Engineer: The target is ATP synthase subunit delta from Oceanobacillus iheyensis: MSNSVVAKRYADALFQLGREKNSLDQLVADFLEVRQIFTNDQKLNVFLKHPKIDNEKKKQFLADVFKGADPVVINTLKLLVDRHRTSTIPSIVDHLVALVNDTKGIADATVYSIRELNTDEKEQLQTSFAKRLGKRSVQITNVVDPKILGGMKIRVGNTIYDGTVSNKLNRISRSIVSANK

The starting minibinder is: SDLEDAIRRVRRYRRRLAAEAGEFSPELRRYMLEILIRGTAASLVRRARRRGGSPEAIRRARAAARRVLRLMD

Predicted starting complex, target first:
């Protein structure tokens, strides 16, 4: 079973549980912290997969690291240790966030640009793409890529938009390229 | 204080890891401590937010978190 399929199942279960307990926002906040720690230290995965380290020690370590997080979060981490699936944690969190954002009418987008976008540029893109996508809002994460052709592109899910697809994106892209001169 | 409690927690964990030296390599023990320090620092900010903390309280929690992160040195 692929990590994506497994991660989606855990995320669906967490989403349903969070809705029943009216705790989705809290769970997302805690799980984003978990993702941050798991992505910043690849050695954590080495520890969690170590064959000579007892599962109870792995679970206690995670409980120590995330002390004070929602019990659902702690229990989920412990379950994933028992199932040898801790490598799926970042993907579980990504799927959970997408589910919650979907209920709020929020699309997530990644913008690749030659230079960092300022606040006004981000707001213009968020407004333009919210209208284009029929969404309440768009949340943009900006990734600077100095070698990107055309100056800018936007990824939303599996769809990529460049300057030829959106008048607003094209105008901002041209402004960014011109300012670098 | 929350900062003092966090520092004591990190120091206690460091001592526990030293007592378990035969079980984990020095490199692995160092990484476990670093991860624990990052989790402890993050917990300070999380606690302030959950208590409905003012912007000043959150700024103080972030300052305390930076102090905890320096324990990696």

Analyst: All structures and binding effects here are model predictions, with no assay behind them.

Engineer: The first variant is E23K/F24W. Binder Glu23 forms a salt bridge with target Lys57, and Phe24, in the binder's loop, rests on target Ile53. Would it outcompete the starting design?

Analyst: No, it is predicted to lose, and has no reliable pose. Putting lysine opposite the target's Lys57 may turn attraction into repulsion, though the bulkier tryptophan could also contribute.

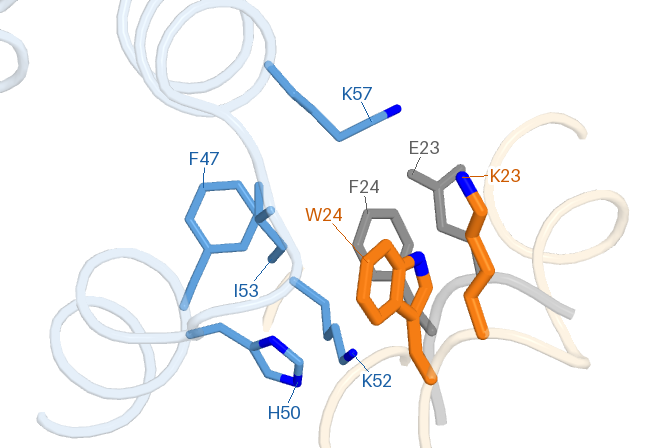
E23K/F24W near target Ile53 and Lys57, with old side chains gray, new ones orange and target residues blue. Here and below, any dashes link polar atoms that lie close in one sampled model; the text counts only contacts that most of the models share.

Engineer: Take A19E/L36F/S43V. Binder Ala19 has no steady contact, while on the second helix Leu36 lies against target Asp64 and Val65, and Ser43 grazes target Lys67. Is binding preserved, improved or reduced?

Analyst: Reduced, in the prediction, so the starting design remains the incumbent. Without a dependable pose, the contacts cannot identify a culprit.

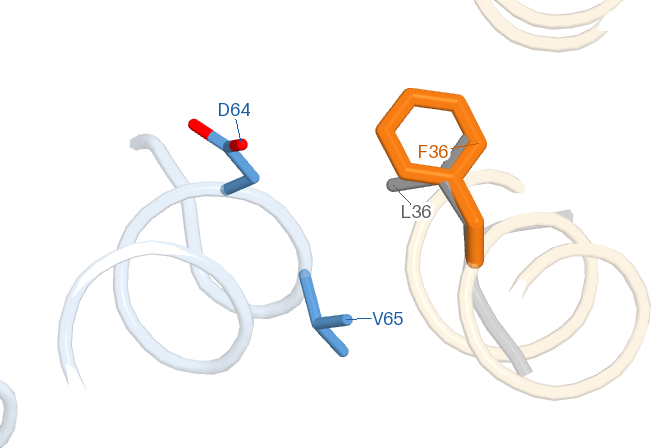
L36F beside target Asp64 and Val65.

Engineer: Now E20D/L36F. Glu20, on the binder's first helix, has no steady partner, and Leu36 again meets target Asp64 and Val65. True or false: this boosts affinity.

Analyst: True, predicted affinity rises, making this the incumbent. Asp20 still has no partner, Phe36 touches target Asp64, and binder Arg38 stops nestling against target Asp41. Those contacts don't explain the gain, but phenylalanine at 36 can evidently be accommodated.

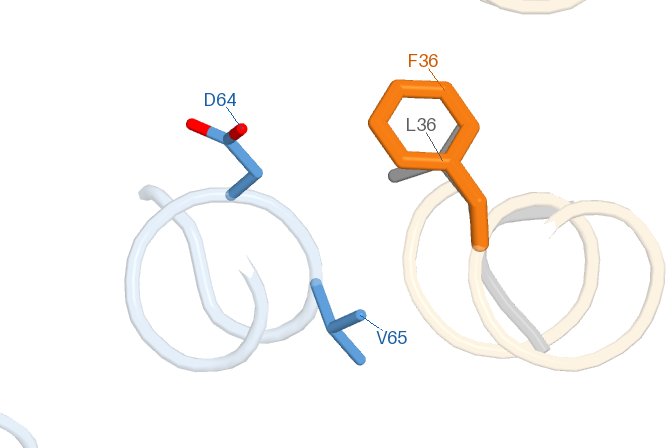
L36F with target Asp64 and Val65.

Engineer: Quick check on I35V/A42R/S43V. Binder Ile35 sits against target Lys43, Leu44, Phe61 and Val65. Ala42 touches target Glu33, and Ser43 skims target Glu33 and Lys67. Gain, loss or wash?

Analyst: A large predicted loss, with no trustworthy pose. Valine offers less nonpolar surface and arginine needs much more room than alanine, but neither effect is isolated.

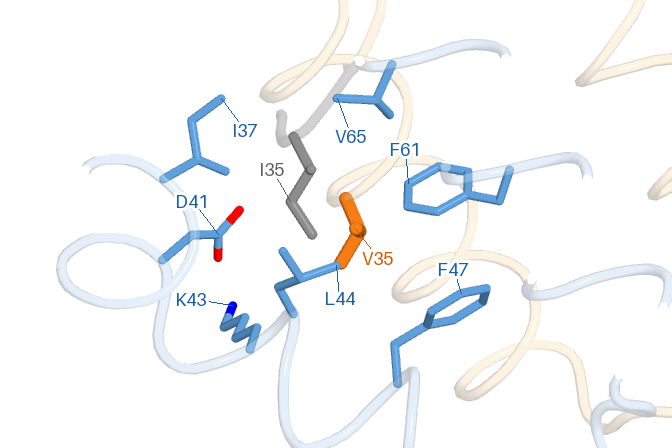
I35V among target Lys43, Leu44, Phe61 and Val65.

Engineer: Consider S43Q/R46Y/R50Q. Beyond Ser43's light contacts, binder Arg46 and Arg50 form salt bridges with target Glu33 and Asp30, respectively. They also hydrogen-bond to the target's backbone at Lys67 and Gly68. Would this beat the incumbent?

Analyst: No, it is expected to lose badly, and no convincing pose emerges. Removing both positive charges from this acidic patch probably unmoors the end of the helix, with nothing to compensate.

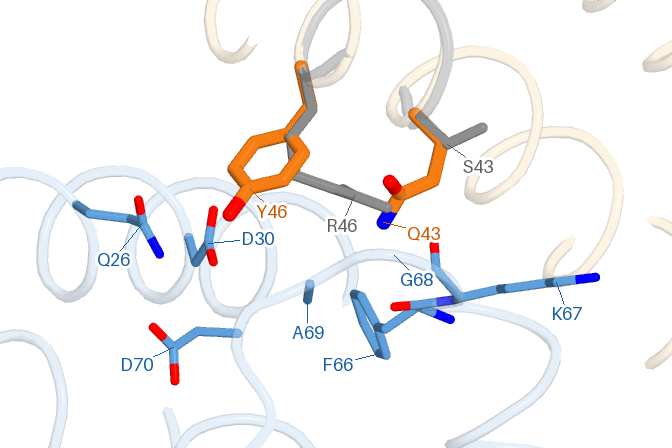
R46Y/S43Q laid onto the earlier design's pose, near target Asp30, Phe66 and Lys67.

Engineer: R46N/R50Y replaces the same arginines facing target Glu33 and Asp30, but keeps binder Ser43. Does binding hold, improve or fall?

Analyst: Predicted binding falls sharply, again without a settled pose. So Gln43 isn't needed for such a drop. Asparagine and tyrosine can hydrogen-bond, but apparently cannot stand in for those salt bridges.

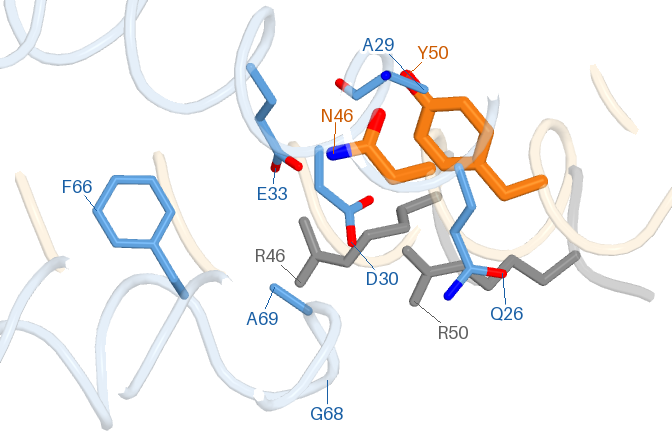
R46N/R50Y laid onto the earlier design's pose, near target Asp30, Glu33 and Gly68.

Engineer: Next is G39L/S43V/R46L. Binder Gly39 only brushes target Glu33, Ile37 and Val65. Ser43 makes its glancing contacts, and Arg46 pairs with target Glu33. True or false: affinity goes up.

Analyst: True, by a large predicted margin, and this becomes the incumbent. The pose shifts. Leu39 settles among target Ile37, Asp41, Leu44, Phe61 and Val65. Val43 meets target Ile37 and Phe66, and Leu46 meets target Gln36 and Ile37. Binder Asp20 also gains a salt bridge with target Lys57.

Positions 39, 43 and 46 line one helical face, so the likely benefit is a continuous nonpolar ridge covering a largely hydrophobic patch. The credit belongs to the set, since Val43 also appears in losing variants. Arg46 proves replaceable in this setting.

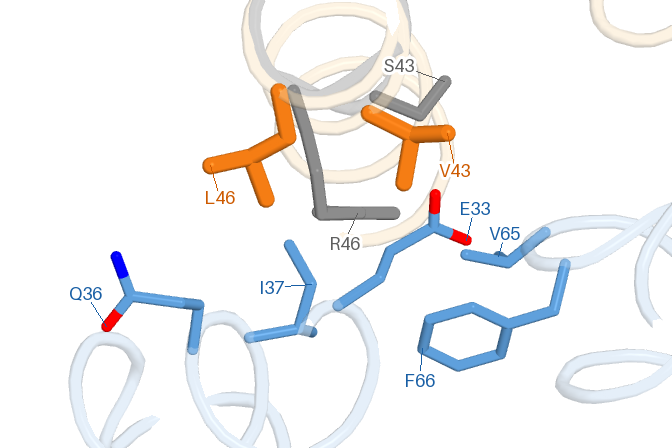
R46L/S43V with the old binder laid onto the new pose, beside target Gln36, Ile37 and Phe66.

Engineer: What about A42Y/R50A? Binder Ala42 just reaches target Ile37, while Arg50 now lies on target Ala29 and bridges to Asp30 and Glu33. Gain, loss or wash?

Analyst: A predicted wash, so the incumbent stays. Tyr42 hydrogen-bonds to target Gln36 and leans on Ile37, while Ala50 has no steady contact and binder Val43 loses target Ile37. The gains may offset the losses, or Arg50 may matter little in this pose.

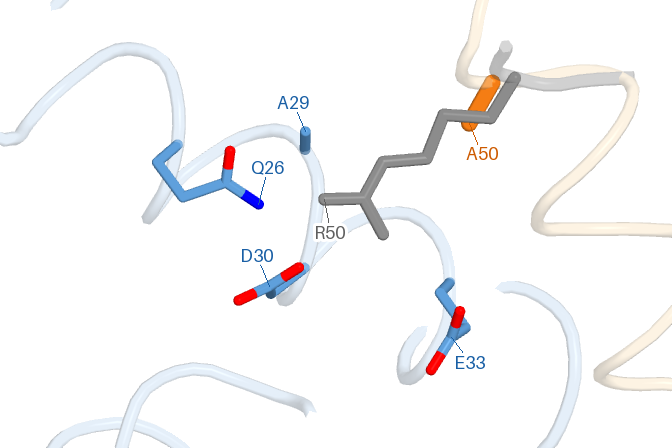
R50A near target Ala29, Asp30 and Glu33.

Engineer: Try E34I/R47Q/R50Y. Binder Glu34 pairs with target Lys43. Arg47 pairs with target Glu33 and hydrogen-bonds to the target's backbone at Phe66 and Lys67, while Arg50 holds target Asp30 and Glu33. Would it outcompete the incumbent?

Analyst: No, it would plausibly lose, according to the model. Ile34 still touches target Lys43, Gln47 keeps the bond to target Lys67, and Tyr50 moves onto target Ala69, Asp70 and Pro71. But the salt bridges at these positions vanish, as does binder Asp20's with target Lys57. Neutral contacts seem a poor substitute for so much charge pairing.

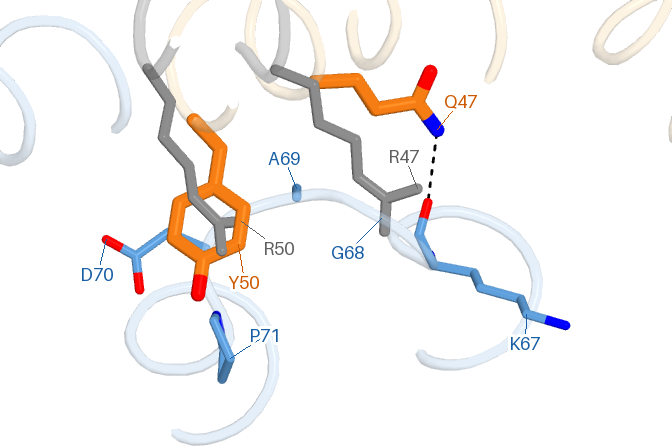
R50Y/R47Q with the old binder laid onto the new pose, near target Lys67, Ala69 and Pro71.

Engineer: In R16Q/F36E/L39N, binder Arg16 starts out paired with target Asp64. Phe36 covers target Phe61, Asp64 and Val65, and Leu39 occupies the patch around target Ile37 and Leu44. Is binding preserved, improved or reduced?

Analyst: Greatly reduced, the prediction says, with no credible pose. Polar side chains at 36 and 39 would probably shed water without finding good partners, and Glu36 could repel target Asp64. The lost Arg16 bridge can't be judged separately here.

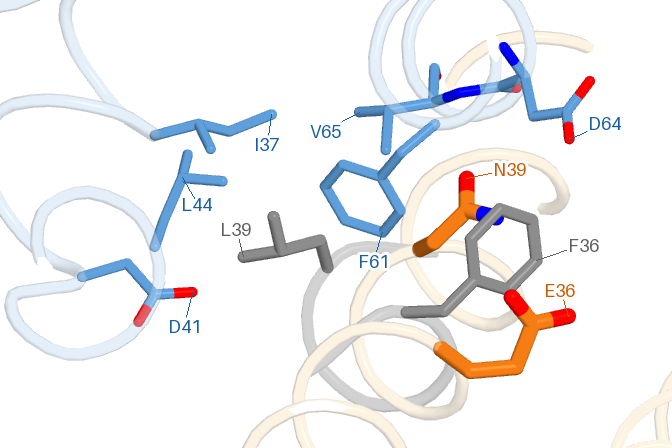
L39N/F36E among target Ile37, Leu44, Phe61, Asp64 and Val65.

Engineer: Now Y31W/I35V. Binder Tyr31 rests against target Lys43 and Phe47 and hydrogen-bonds to their backbone. Ile35 touches those residues and target Phe61. True or false: this strengthens binding.

Analyst: False; predicted affinity stays level, and the incumbent stands. Trp31 lies on target Val46 and Phe47 without the hydrogen bonds, while Val35 keeps target Lys43 and Phe61. Both sites seem to accept some nonpolar variation. That casts suspicion on Arg42 in the earlier I35V variant, although the background differs.

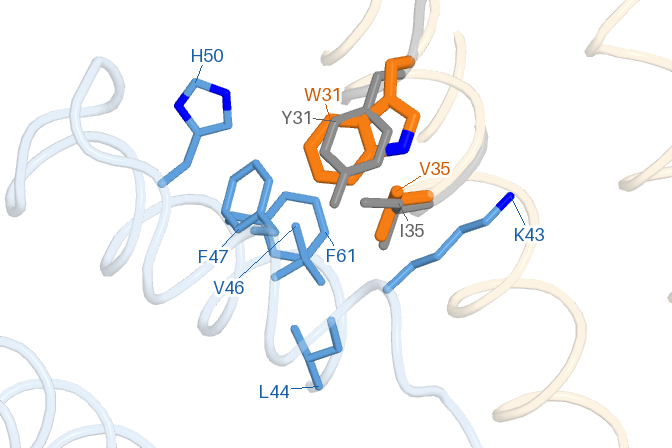
Y31W/I35V beside target Lys43, Val46, Phe47 and Phe61.

Engineer: Quick check on D20Y/F24Q. Binder Asp20 pairs with target Lys57, and Phe24 sits against target Ile53 and Lys57. Gain, loss or wash?

Analyst: A wash in the model, so neither is kept. Tyr20 and Gln24 both contact target Lys57, and Gln24 hydrogen-bonds to the backbone of target Lys52. This edge of the interface appears able to trade one kind of interaction for another.

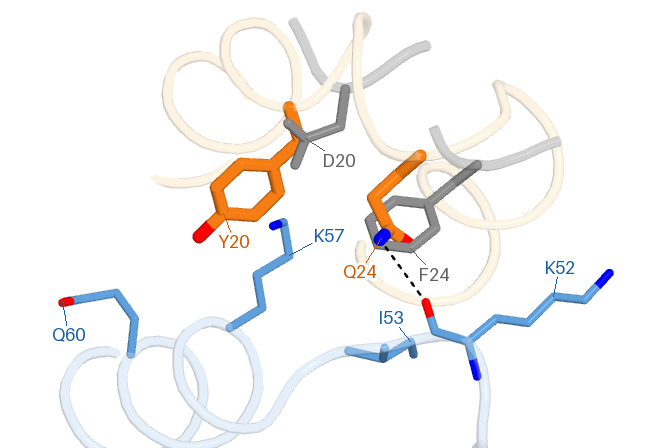
F24Q/D20Y near target Lys52, Ile53 and Lys57.

Engineer: Then F24W/L28T/R50K. Binder Phe24 touches target Ile53 and Lys57, Leu28 touches target His50 and Ile53, and Arg50 bridges to target Asp30 and Glu33. Would this displace the incumbent?

Analyst: No, it is predicted to bind far more weakly. Lys50 preserves the salt bridges, and Trp24 keeps the old contacts and adds target Lys52. Thr28, shorter and less suited to a helix, has no steady contact. It is the natural suspect, though Trp24 has now appeared in two losing variants.

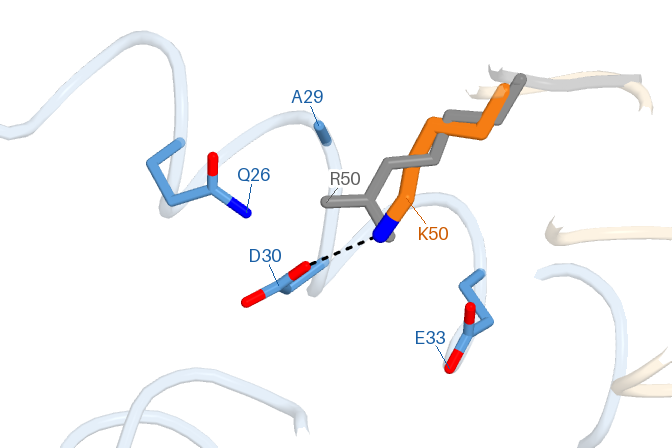
R50K near target Ala29, Asp30 and Glu33.

Engineer: Consider I35W/A42W/R47N. Binder Ile35 meets target Lys43, Phe47 and Phe61, and Ala42 grazes target Ile37. Arg47 holds target Glu33 and the backbone at Phe66 and Lys67. Does binding hold, improve or fall?

Analyst: It falls steeply in the prediction. Trp35 adds target Asp41 and Leu44, and Trp42 lies on target Gln36 and Ile37. Yet Asn47 merely brushes target Ala69, and binder Tyr31 loses target Lys43. Losing Arg47's polar network, crowding by the tryptophans, or both could outweigh the extra contact.

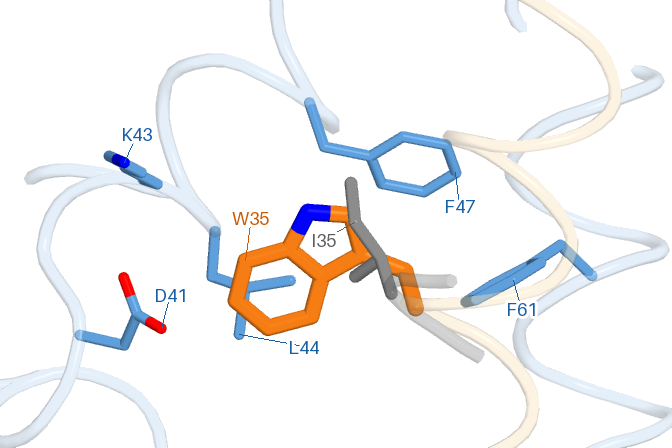
I35W among target Asp41, Lys43, Leu44, Phe47 and Phe61.

Engineer: Take R16H/Y31D/L39M. Binder Arg16 pairs with target Asp64, Tyr31 engages target Lys43 and Phe47, and Leu39 fills the patch around target Ile37, Leu44 and Phe61. True or false: affinity increases.

Analyst: False; computed affinity is about level, and the incumbent remains. His16 and Asp31 have no steady contacts, whereas Met39 keeps all of leucine's partners. That suggests nonpolar filling at 39 matters more than Arg16 or Tyr31, and points toward positions 36 and 39 in the R16Q/F36E/L39N loss.

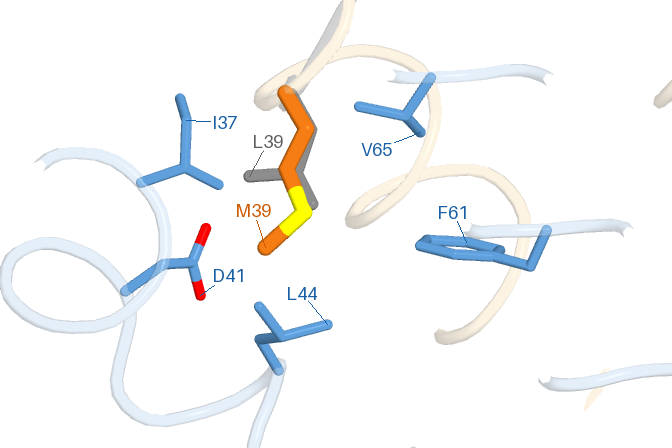
L39M among target Ile37, Asp41, Leu44, Phe61 and Val65.

Engineer: Which design comes out best overall?

Analyst: The one carrying E20D/L36F/G39L/S43V/R46L. It has a confidently modelled interface and is predicted to bind far better than the start: SDLEDAIRRVRRYRRRLAADAGEFSPELRRYMLEIFIRLTAAVLVLRARRRGGSPEAIRRARAAARRVLRLMD

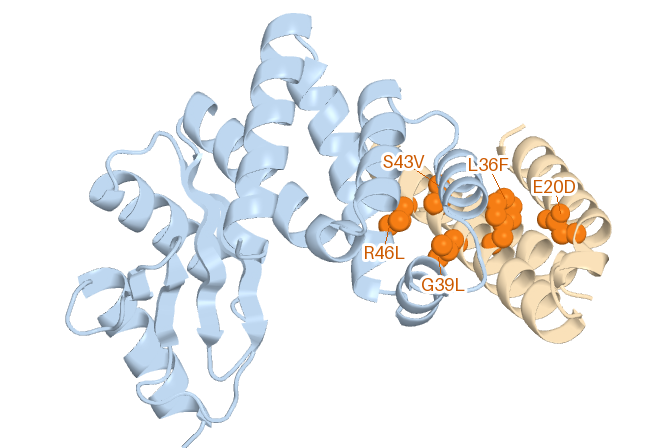
The whole final complex, with the target pale blue, the binder pale orange and side chains that differ from the start as orange spheres.

Engineer: What does this target want from a binder?

Analyst: The predictions favor a nonpolar helical face over the target's Ile37, Leu44, Phe61, Val65 and Phe66. On the binder, that means leucine or methionine at 39, supported by Phe36, Val43, Leu46 and isoleucine or valine at 35. Leu28 and Met32 extend that face toward target Ile53 and Phe47.

They also favor complementary charges around the rim. Both variants replacing binder Arg47, which faces target Glu33, lose ground, although each has other replacements. Binder Glu23, Glu34 and Arg38 suit target Lys57, Lys43 and Asp41, respectively. Binder positions 16, 20, 31 and 50 look more forgiving.

The predictions argue against polar residues at binder 36 and 39, shortening Leu28, putting a positive charge opposite target Lys57, or removing several salt bridges without nonpolar packing to compensate. Tryptophan at 24, 35 or 42 appears only in losing variants. Because replacements always come in groups, these single-position preferences remain inferences.